The binder, a nanobody, covered a surface of ribonuclease VapC from Actinomycetota where strands from the two ends of the chain lay beside short loops. Hydrophobic side chains there sat among charged residues and exposed backbone.

Target sequence: MIRYLVDSSLWIPILRGDADVKQRLSMLANAPASFVTCGPVQAELAAGRNERNSRAIDAIVRGLPSLALPSADSFIHAGELFAQARAARTPVRGIMDCLTALIAGAHRDVILIHRDKDFDSLGALHDFGAESWR

Starting nanobody: QVQLQESGGGLVQPGGSLRLSCTASESSFTIYKMGWYRQISGKERELVARIDWLSGDTDYSDSVKGRFTITRDNTKNTVYLQMNSLKRGDTAVYYCNAKGIGESGRENIWGQGTQVTVSS

The predicted pose of the binder on its target:
Amino acid sequence: MIRYLVDSSLWIPILRGDADVKQRLSMLANAPASFVTCGPVQAELAAGRNERNSRAIDAIVRGLPSLALPSADSFIHAGELFAQARAARTPVRGIMDCLTALIAGAHRDVILIHRDKDFDSLGALHDFGAESWR
Amino acid sequence: QVQLQESGGGLVQPGGSLRLSCTASESSFTIYKMGWYRQISGKERELVARIDWLSGDTDYSDSVKGRFTITRDNTKNTVYLQMNSLKRGDTAVYYCNAKGIGESGRENIWGQGTQVTVSS
């Protein structure tokens, strides 16, 4: 059974009313599959909380199973990934995406779904399952 | 056991066209990404074109942009590479790659390779 890790780059459009992303996500929910989150995504969503989205954000950040970092060394590995992306001339905007990629790669049944080019760049440097939903 | 069936290679003149196809043979293997890589003699294997299975989003190497087109048929677990305006520098062994979720989790499967030769 596939577990889909939904990146904040898809959650944010859904919270803003993007019917296409919401419909596509709903079609996956009808299959024998499940949705998960992780610390970096939870942190990014919580940082965007406001009066309109508070209930919806709580349903995501507190209502989905959260995948853990592989180890305490994951923070060092995230910094190394960030530096590698810069050295490869495909810099990423922050270390949070690096942490998300490391978490996704640590689970053999997890596919990260996203709308963020940073994950395309990281896919060249680290082995993790990913689908771009641009 | 997942296997990839490749076809469509061969000998073609410069400026000519070929269409490669690759089919994943196992229904229990849920594809999330497929693509084509090539190995030019004396060089490392390089990406040619890649497609994300659900979204249809594509990625191409700079050397083939505008000349090659990758497409998929989700109902047949098949990916196609249309190669137009072929050049002598496109001569290589072309490998199909499929990434999916099988019995043991995430799997990265390679085809046996298909020779494409561009020669006058």

All structures and effects on binding were computed, not measured. Numbering ran sequentially along each chain, with no antibody scheme.

In the nanobody's CDR1, Tyr32 lay against target Ile111, Gly129 and Glu131. CDR2 gathered around target Glu131 and Ser132, while in CDR3, Ile101 touched target Ile2, Asp109 and Ile111, and Arg106 paired with target Asp127. Each design was built from and compared with the baseline, the best design so far.

In silico, design 1, combining p.Asp52Ser, p.Leu54Ser and p.Asp57Arg, sharply lowered predicted affinity. The original residues had held target Glu131 and Ser132 through packing and hydrogen bonds. No reliable complex emerged to show which loss mattered.

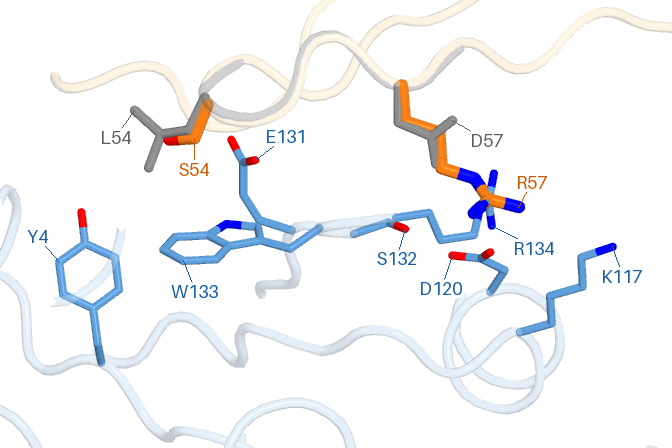
Replacements p.Leu54Ser and p.Asp57Arg overlaid on the baseline pose near target Glu131 and Ser132, with old side chains gray, new ones orange and target residues blue. Here and below, any dashes link polar atoms that lie close in one sampled model; the description keeps to bonds found in a majority of the models.

Design 2, p.Asp57Phe, was predicted to strengthen binding greatly. The aspartate had hydrogen-bonded to target Ser132, whereas the ring rested against both Ser132 and Arg134. Aromatic rings pack well against arginine, and removing a negative charge near an acidic strand may also have helped. This became the baseline.

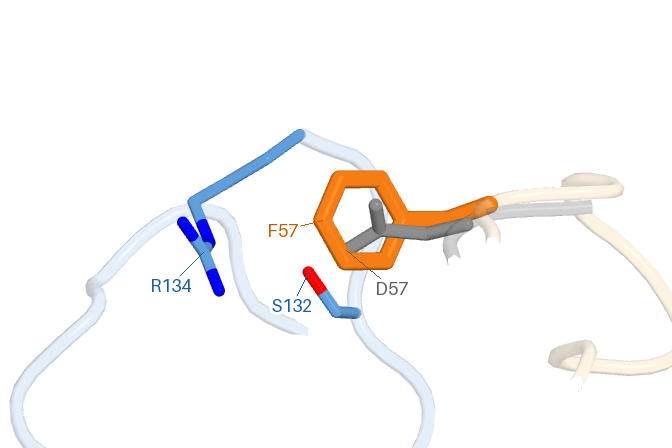
Replacement p.Asp57Phe beside target Ser132 and Arg134.

For the modelled complex, design 3, with p.Asp52Ser, p.Leu54Ile and p.Arg106Lys, was strongly affinity-reducing. Besides its salt bridge, binder Arg106 had bonded to the backbone of target Gly105, His107 and Arg108. Lysine keeps the charge but lacks arginine's broad array of donors, a possible cost, although the variant could not be placed reliably.

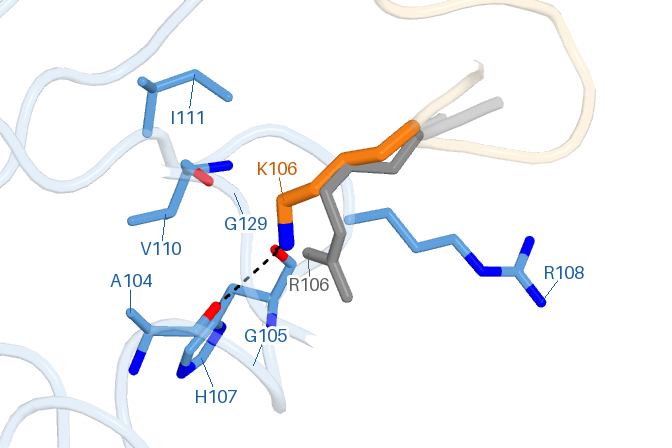
Replacement p.Arg106Lys near target Gly105, His107 and Arg108.

Design 4 joined p.Tyr32Phe, p.Leu54Arg and p.Phe57Val, and the prediction was highly unfavorable. Binder Leu54 had nestled against target Tyr4, Leu28 and Glu131, a partly hydrophobic site that might accept arginine poorly. With a hydroxyl and a ring also gone and the pose uncertain, the cause stayed open.

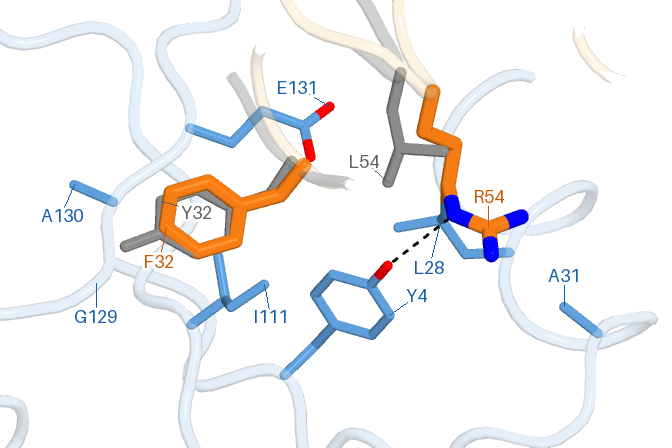
Replacements p.Leu54Arg and p.Tyr32Phe among target Tyr4, Leu28, Ile111 and Glu131.

In the calculations, design 5, p.Tyr32Val with p.Leu54Trp, appeared to compromise binding. The valine touched target Ile2 and Ile111, and the tryptophan lay on target Ala31 and Pro32. CDR2 lost hydrogen bonds to target Glu131 and Ser132. Binder Asp52 gained a salt bridge to target Arg24 but also approached the like charge of Glu131, probably a poor trade overall.

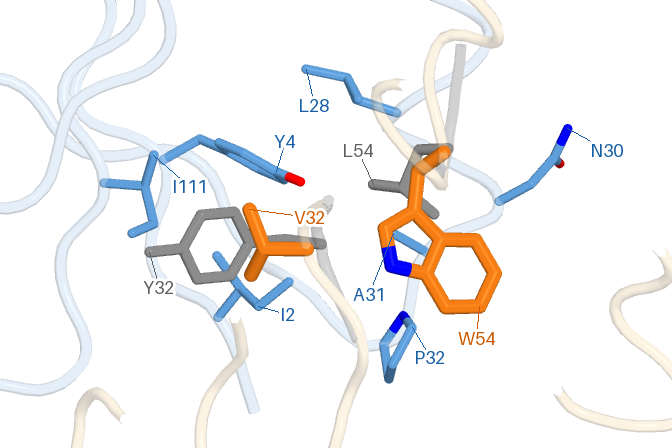
Replacements p.Leu54Trp and p.Tyr32Val near target Ile2, Ala31, Pro32 and Ile111, with the old binder overlaid on the new pose.

Design 6, p.Ser104Tyr, was expected to lower affinity. Both residues bonded to target Arg108 through their own backbone, so the ring added no contact. The contacts did not explain the decline.

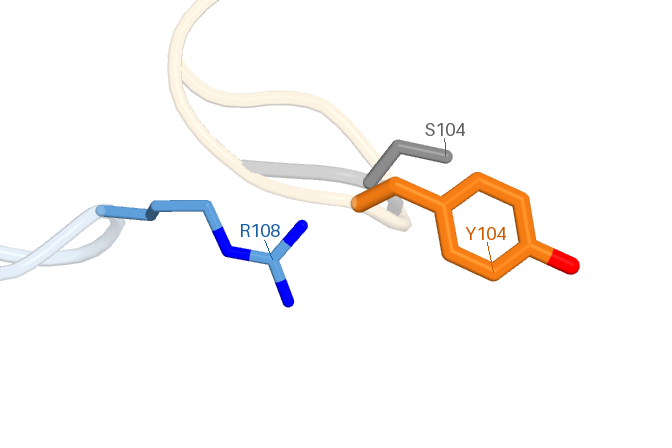
Replacement p.Ser104Tyr beside target Arg108.

Design 7, p.Tyr32Val alone, greatly weakened predicted binding. No dependable pose was found, but a short valine presumably could not span target Ile111, Gly129 and Glu131 as the tyrosine had.

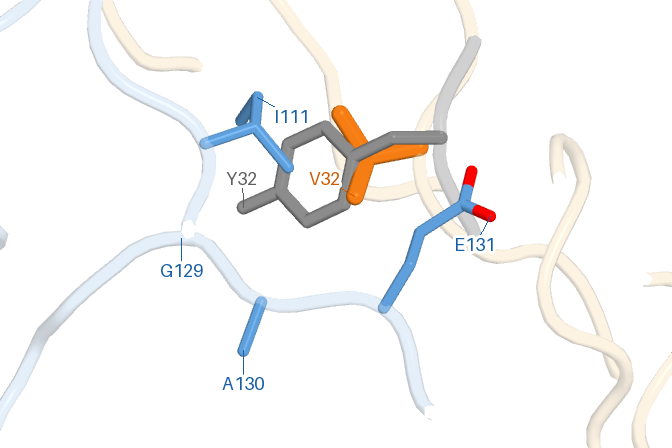
Replacement p.Tyr32Val overlaid on the baseline pose near target Ile111, Gly129 and Glu131.

Design 8, p.Tyr32Asp with p.Phe57Arg, was computed to be a strongly affinity-reducing change. Its geometry was unresolved. In the baseline arrangement, each ring would have given way to a potentially repulsive charge, aspartate near target Glu131 and arginine near target Arg134.

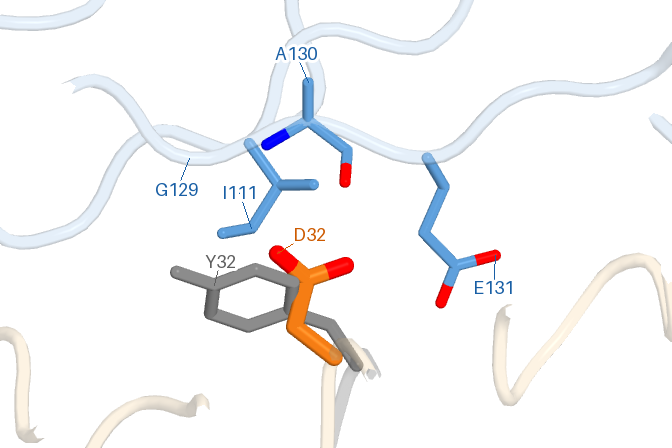
Replacement p.Tyr32Asp overlaid on the baseline pose near target Ile111 and Glu131.

For design 9, with p.Leu54Asp, p.Phe57Arg and p.Ser104Gly, the forecast was very unfavorable. Hydrophobic side chains beside target Glu131 and Arg134 took on those residues' own charges, and glycine may have loosened CDR3. Without a trustworthy pose, these remained inferences.

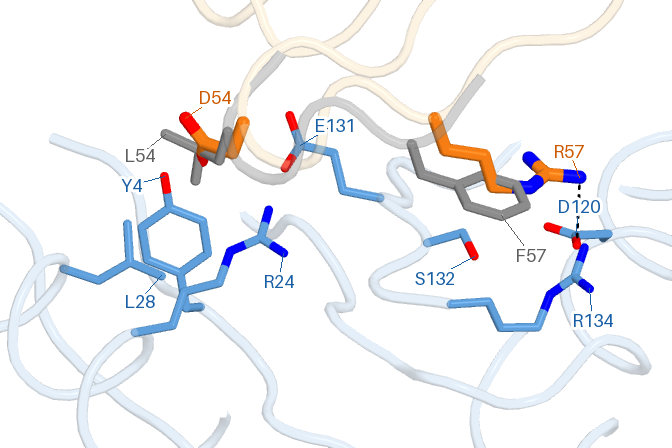
Replacements p.Leu54Asp and p.Phe57Arg near target Leu28, Glu131 and Arg134.

As modelled, design 10, p.Asp52Gln with p.Ser55Leu, appeared to compromise binding severely. Both original side chains had hydrogen-bonded to the backbone of target Ser132. Leucine cannot do so and glutamine may have been too long, though the new arrangement was uncertain.

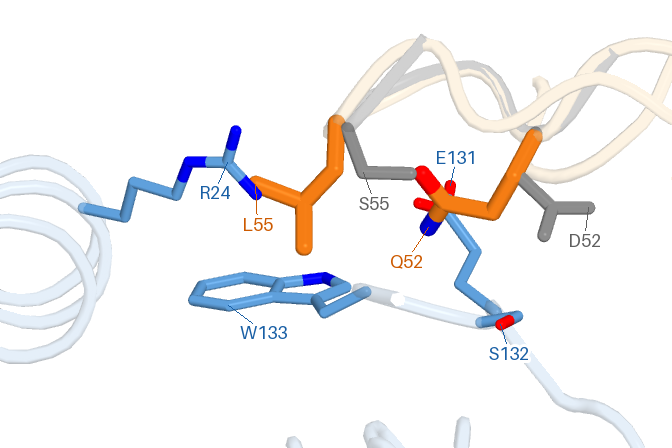
Replacements p.Ser55Leu and p.Asp52Gln overlaid on the baseline pose near target Glu131, Ser132 and Trp133.

In silico, design 11, p.Leu54Phe with p.Phe57Met, gave much lower predicted affinity. Binder Phe54 kept the leucine's partners, while Met57 retained target Arg134 but lost Ser132. A flexible chain may have packed less well than a flat ring, but so small a contact change hardly explained the drop.

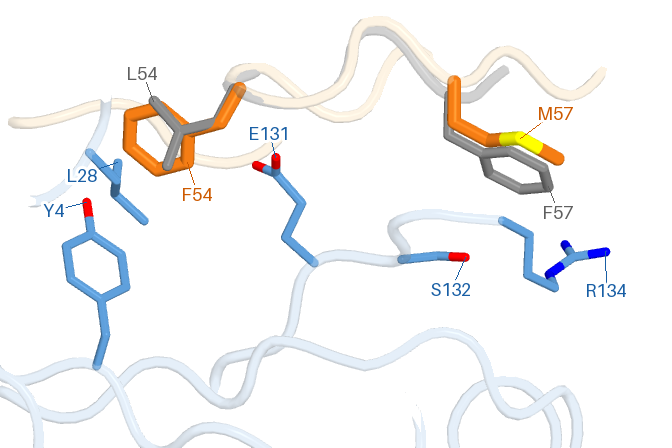
Replacements p.Leu54Phe and p.Phe57Met with target Tyr4, Leu28, Ser132 and Arg134.

Design 12, p.Leu54Thr with p.Ile101Val, strengthened computed binding. Threonine gave up target Tyr4 but kept Leu28 and added a hydroxyl bond to Glu131. Valine kept target Ile2 and Ile111 and also touched Asp109. Meanwhile, binder Arg106 exchanged its bond to target Gly105 for contact with Ile111. The new hydrogen bond plausibly helped, but neither replacement was tested alone, and both entered the baseline.

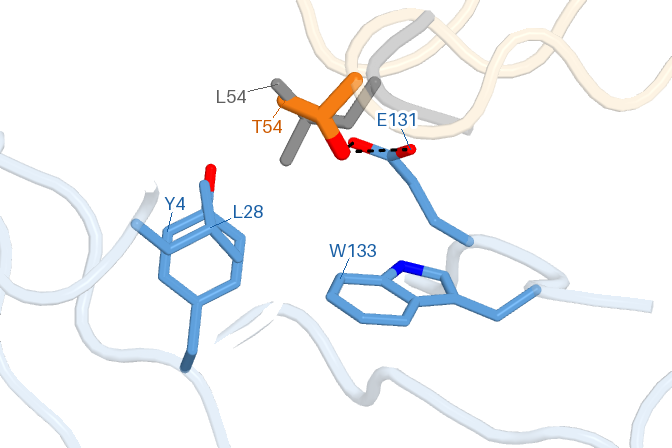
Replacement p.Leu54Thr among target Tyr4, Leu28, Glu131 and Trp133.

On this baseline, design 13, p.Tyr32Val, was predicted to be strongly affinity-reducing. The complex was poorly defined, suggesting that the binder still depended on the ring's packing against target Ile111, Gly129 and Glu131.

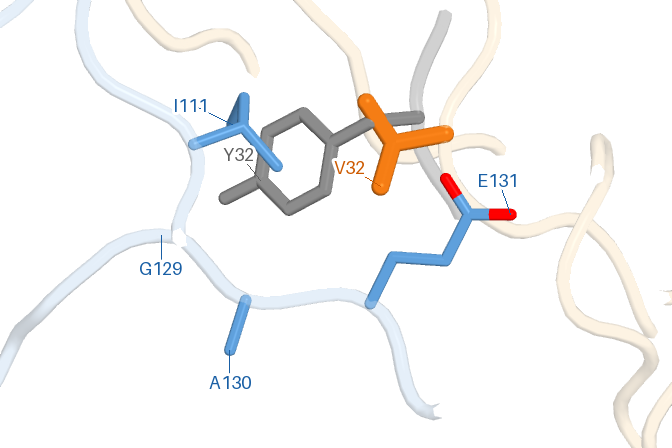
Replacement p.Tyr32Val beside target Ile111, Gly129 and Glu131.

Design 14 paired p.Tyr32Val with p.Val101Ile, and the computed effect was very unfavorable. No convincing pose emerged. Restoring a methyl group near target Ile111 evidently did not make up for the missing ring.

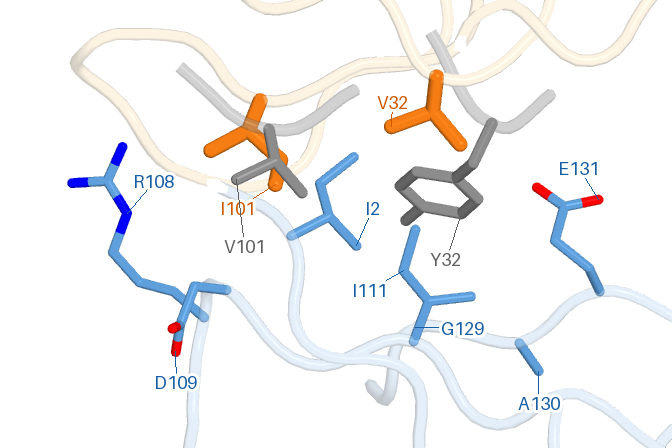
Replacements p.Tyr32Val and p.Val101Ile near target Ile2, Asp109 and Ile111.

By calculation, design 15, with p.Asp52Glu, p.Phe57Asp and p.Val101Ile, appeared to impair binding greatly. Binder Asp57 formed a salt bridge with target Arg24 and bonded to the backbone of Arg134, while the isoleucine kept the valine's partners. However, binder Glu52 sat near target Glu131, and binder Ser55 lost its bond to target Ser132. Repulsion and lost aromatic packing may have outweighed the new polar contacts.

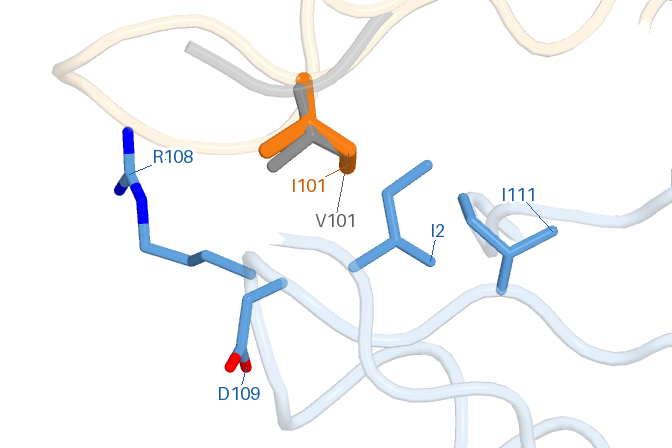
Replacement p.Val101Ile among target Ile2, Arg108, Asp109 and Ile111.

Design 16, with p.Asp52Asn, p.Phe57Tyr and p.Arg106Gly, was expected to lower affinity steeply. Glycine removed the side chain that had paired with target Asp127 and lain against Ile111 and Phe128. That was a likely cost, but it was not isolated, and the binder's placement was unclear.

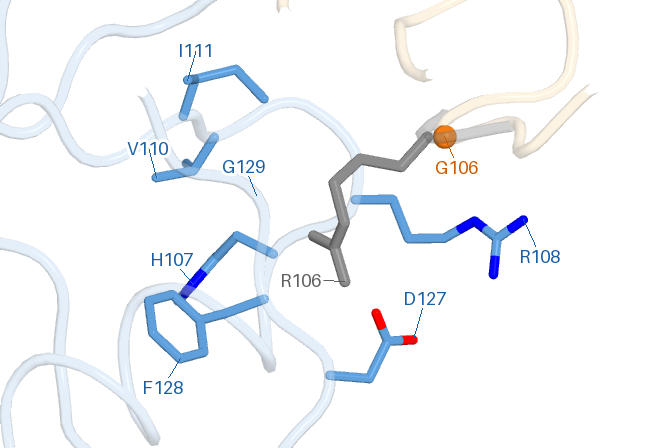
Replacement p.Arg106Gly overlaid on the baseline pose near target His107, Asp127 and Phe128.

Design 17, with p.Tyr32Val, p.Asp52Gly and p.Thr54Trp, was predicted to strengthen binding. The valine met target Ile2 and Ile111, and the tryptophan spread across target Asn30, Ala31 and Pro32. Binder Thr30 also reached target Pro32, and binder Ser55 released target Ser132, now bonding to Arg24 through its backbone and Glu131 through its hydroxyl. The sequence differed from design 5 only by Gly52 and Val101. Since the glycine only grazed target Glu131, removing the aspartate's bulk and charge may have let the loops settle without repulsion. All three replacements entered the baseline.

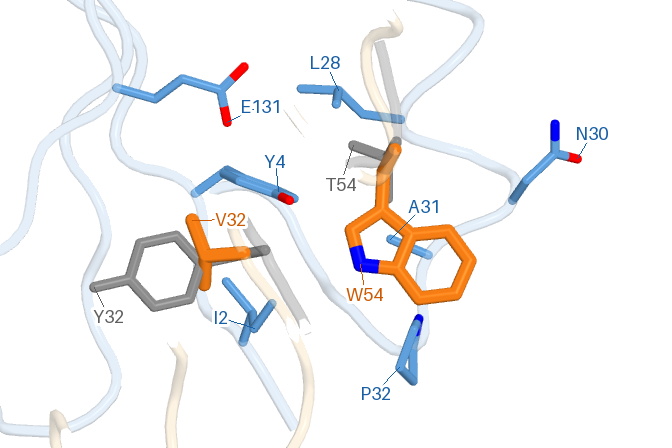
Replacements p.Thr54Trp and p.Tyr32Val near target Ile2, Asn30, Ala31 and Pro32, with the old binder overlaid on the new pose.

For the modelled complex, design 18, with p.Phe57Leu, p.Ser104Asn and p.Gly105Ser, was strongly affinity-reducing. Leucine kept the ring's contacts with target Arg24 and Trp133 but lost Arg134. Binder Asn104 lost the backbone bond to target Arg108, which binder position 105 only brushed before and after. Either loss could have contributed.

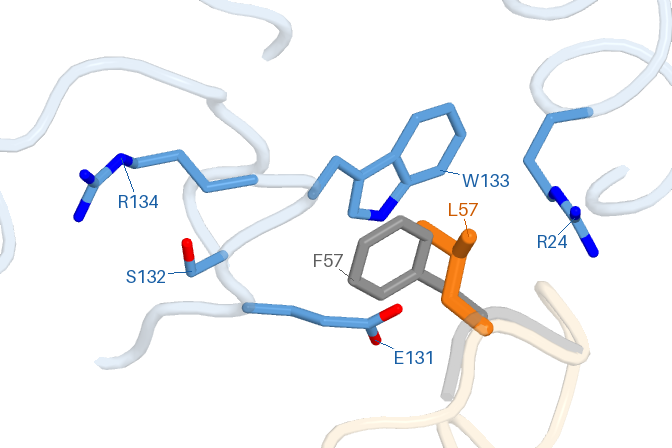
Replacement p.Phe57Leu near target Arg24, Trp133 and Arg134.

Design 17 was the best overall, with predicted binding far better than at the start. Relative to the starting nanobody, it carried p.Tyr32Val, p.Asp52Gly, p.Leu54Trp, p.Asp57Phe and p.Ile101Val.

Final nanobody: QVQLQESGGGLVQPGGSLRLSCTASESSFTIVKMGWYRQISGKERELVARIGWWSGFTDYSDSVKGRFTITRDNTKNTVYLQMNSLKRGDTAVYYCNAKGVGESGRENIWGQGTQVTVSS

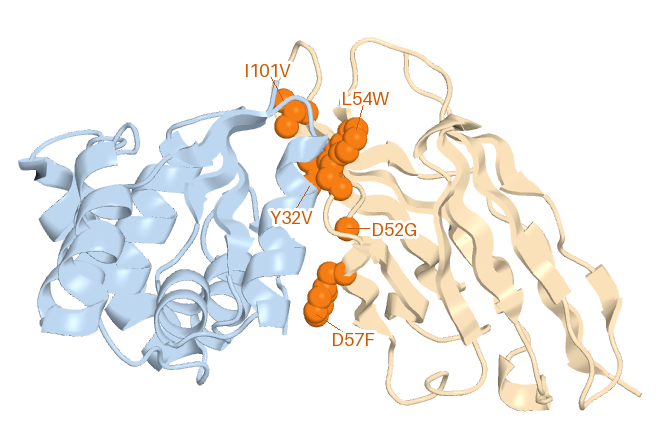
The whole final complex, with the target pale blue, the binder pale orange and side chains that differ from the start as orange spheres.

The predictions most clearly favored phenylalanine at binder position 57, which ended against target Arg24, Trp133 and Arg134. Binder positions 32, 52 and 54 appeared coupled: with Asp52, the preference was for Tyr32 and a compact residue at 54, whereas Val32 and Trp54 succeeded alongside Gly52. The favored binders also kept an aliphatic residue at 101, serines at 55 and 104, and Arg106 to engage target Asp127 and nearby backbone.

The predictions disfavored shrinking binder Tyr32 alone and placing tyrosine at 104. On the less direct evidence of combined replacements, they also argued against giving up binder Phe57 or Arg106 and against putting like charges beside target Glu131 or Arg134.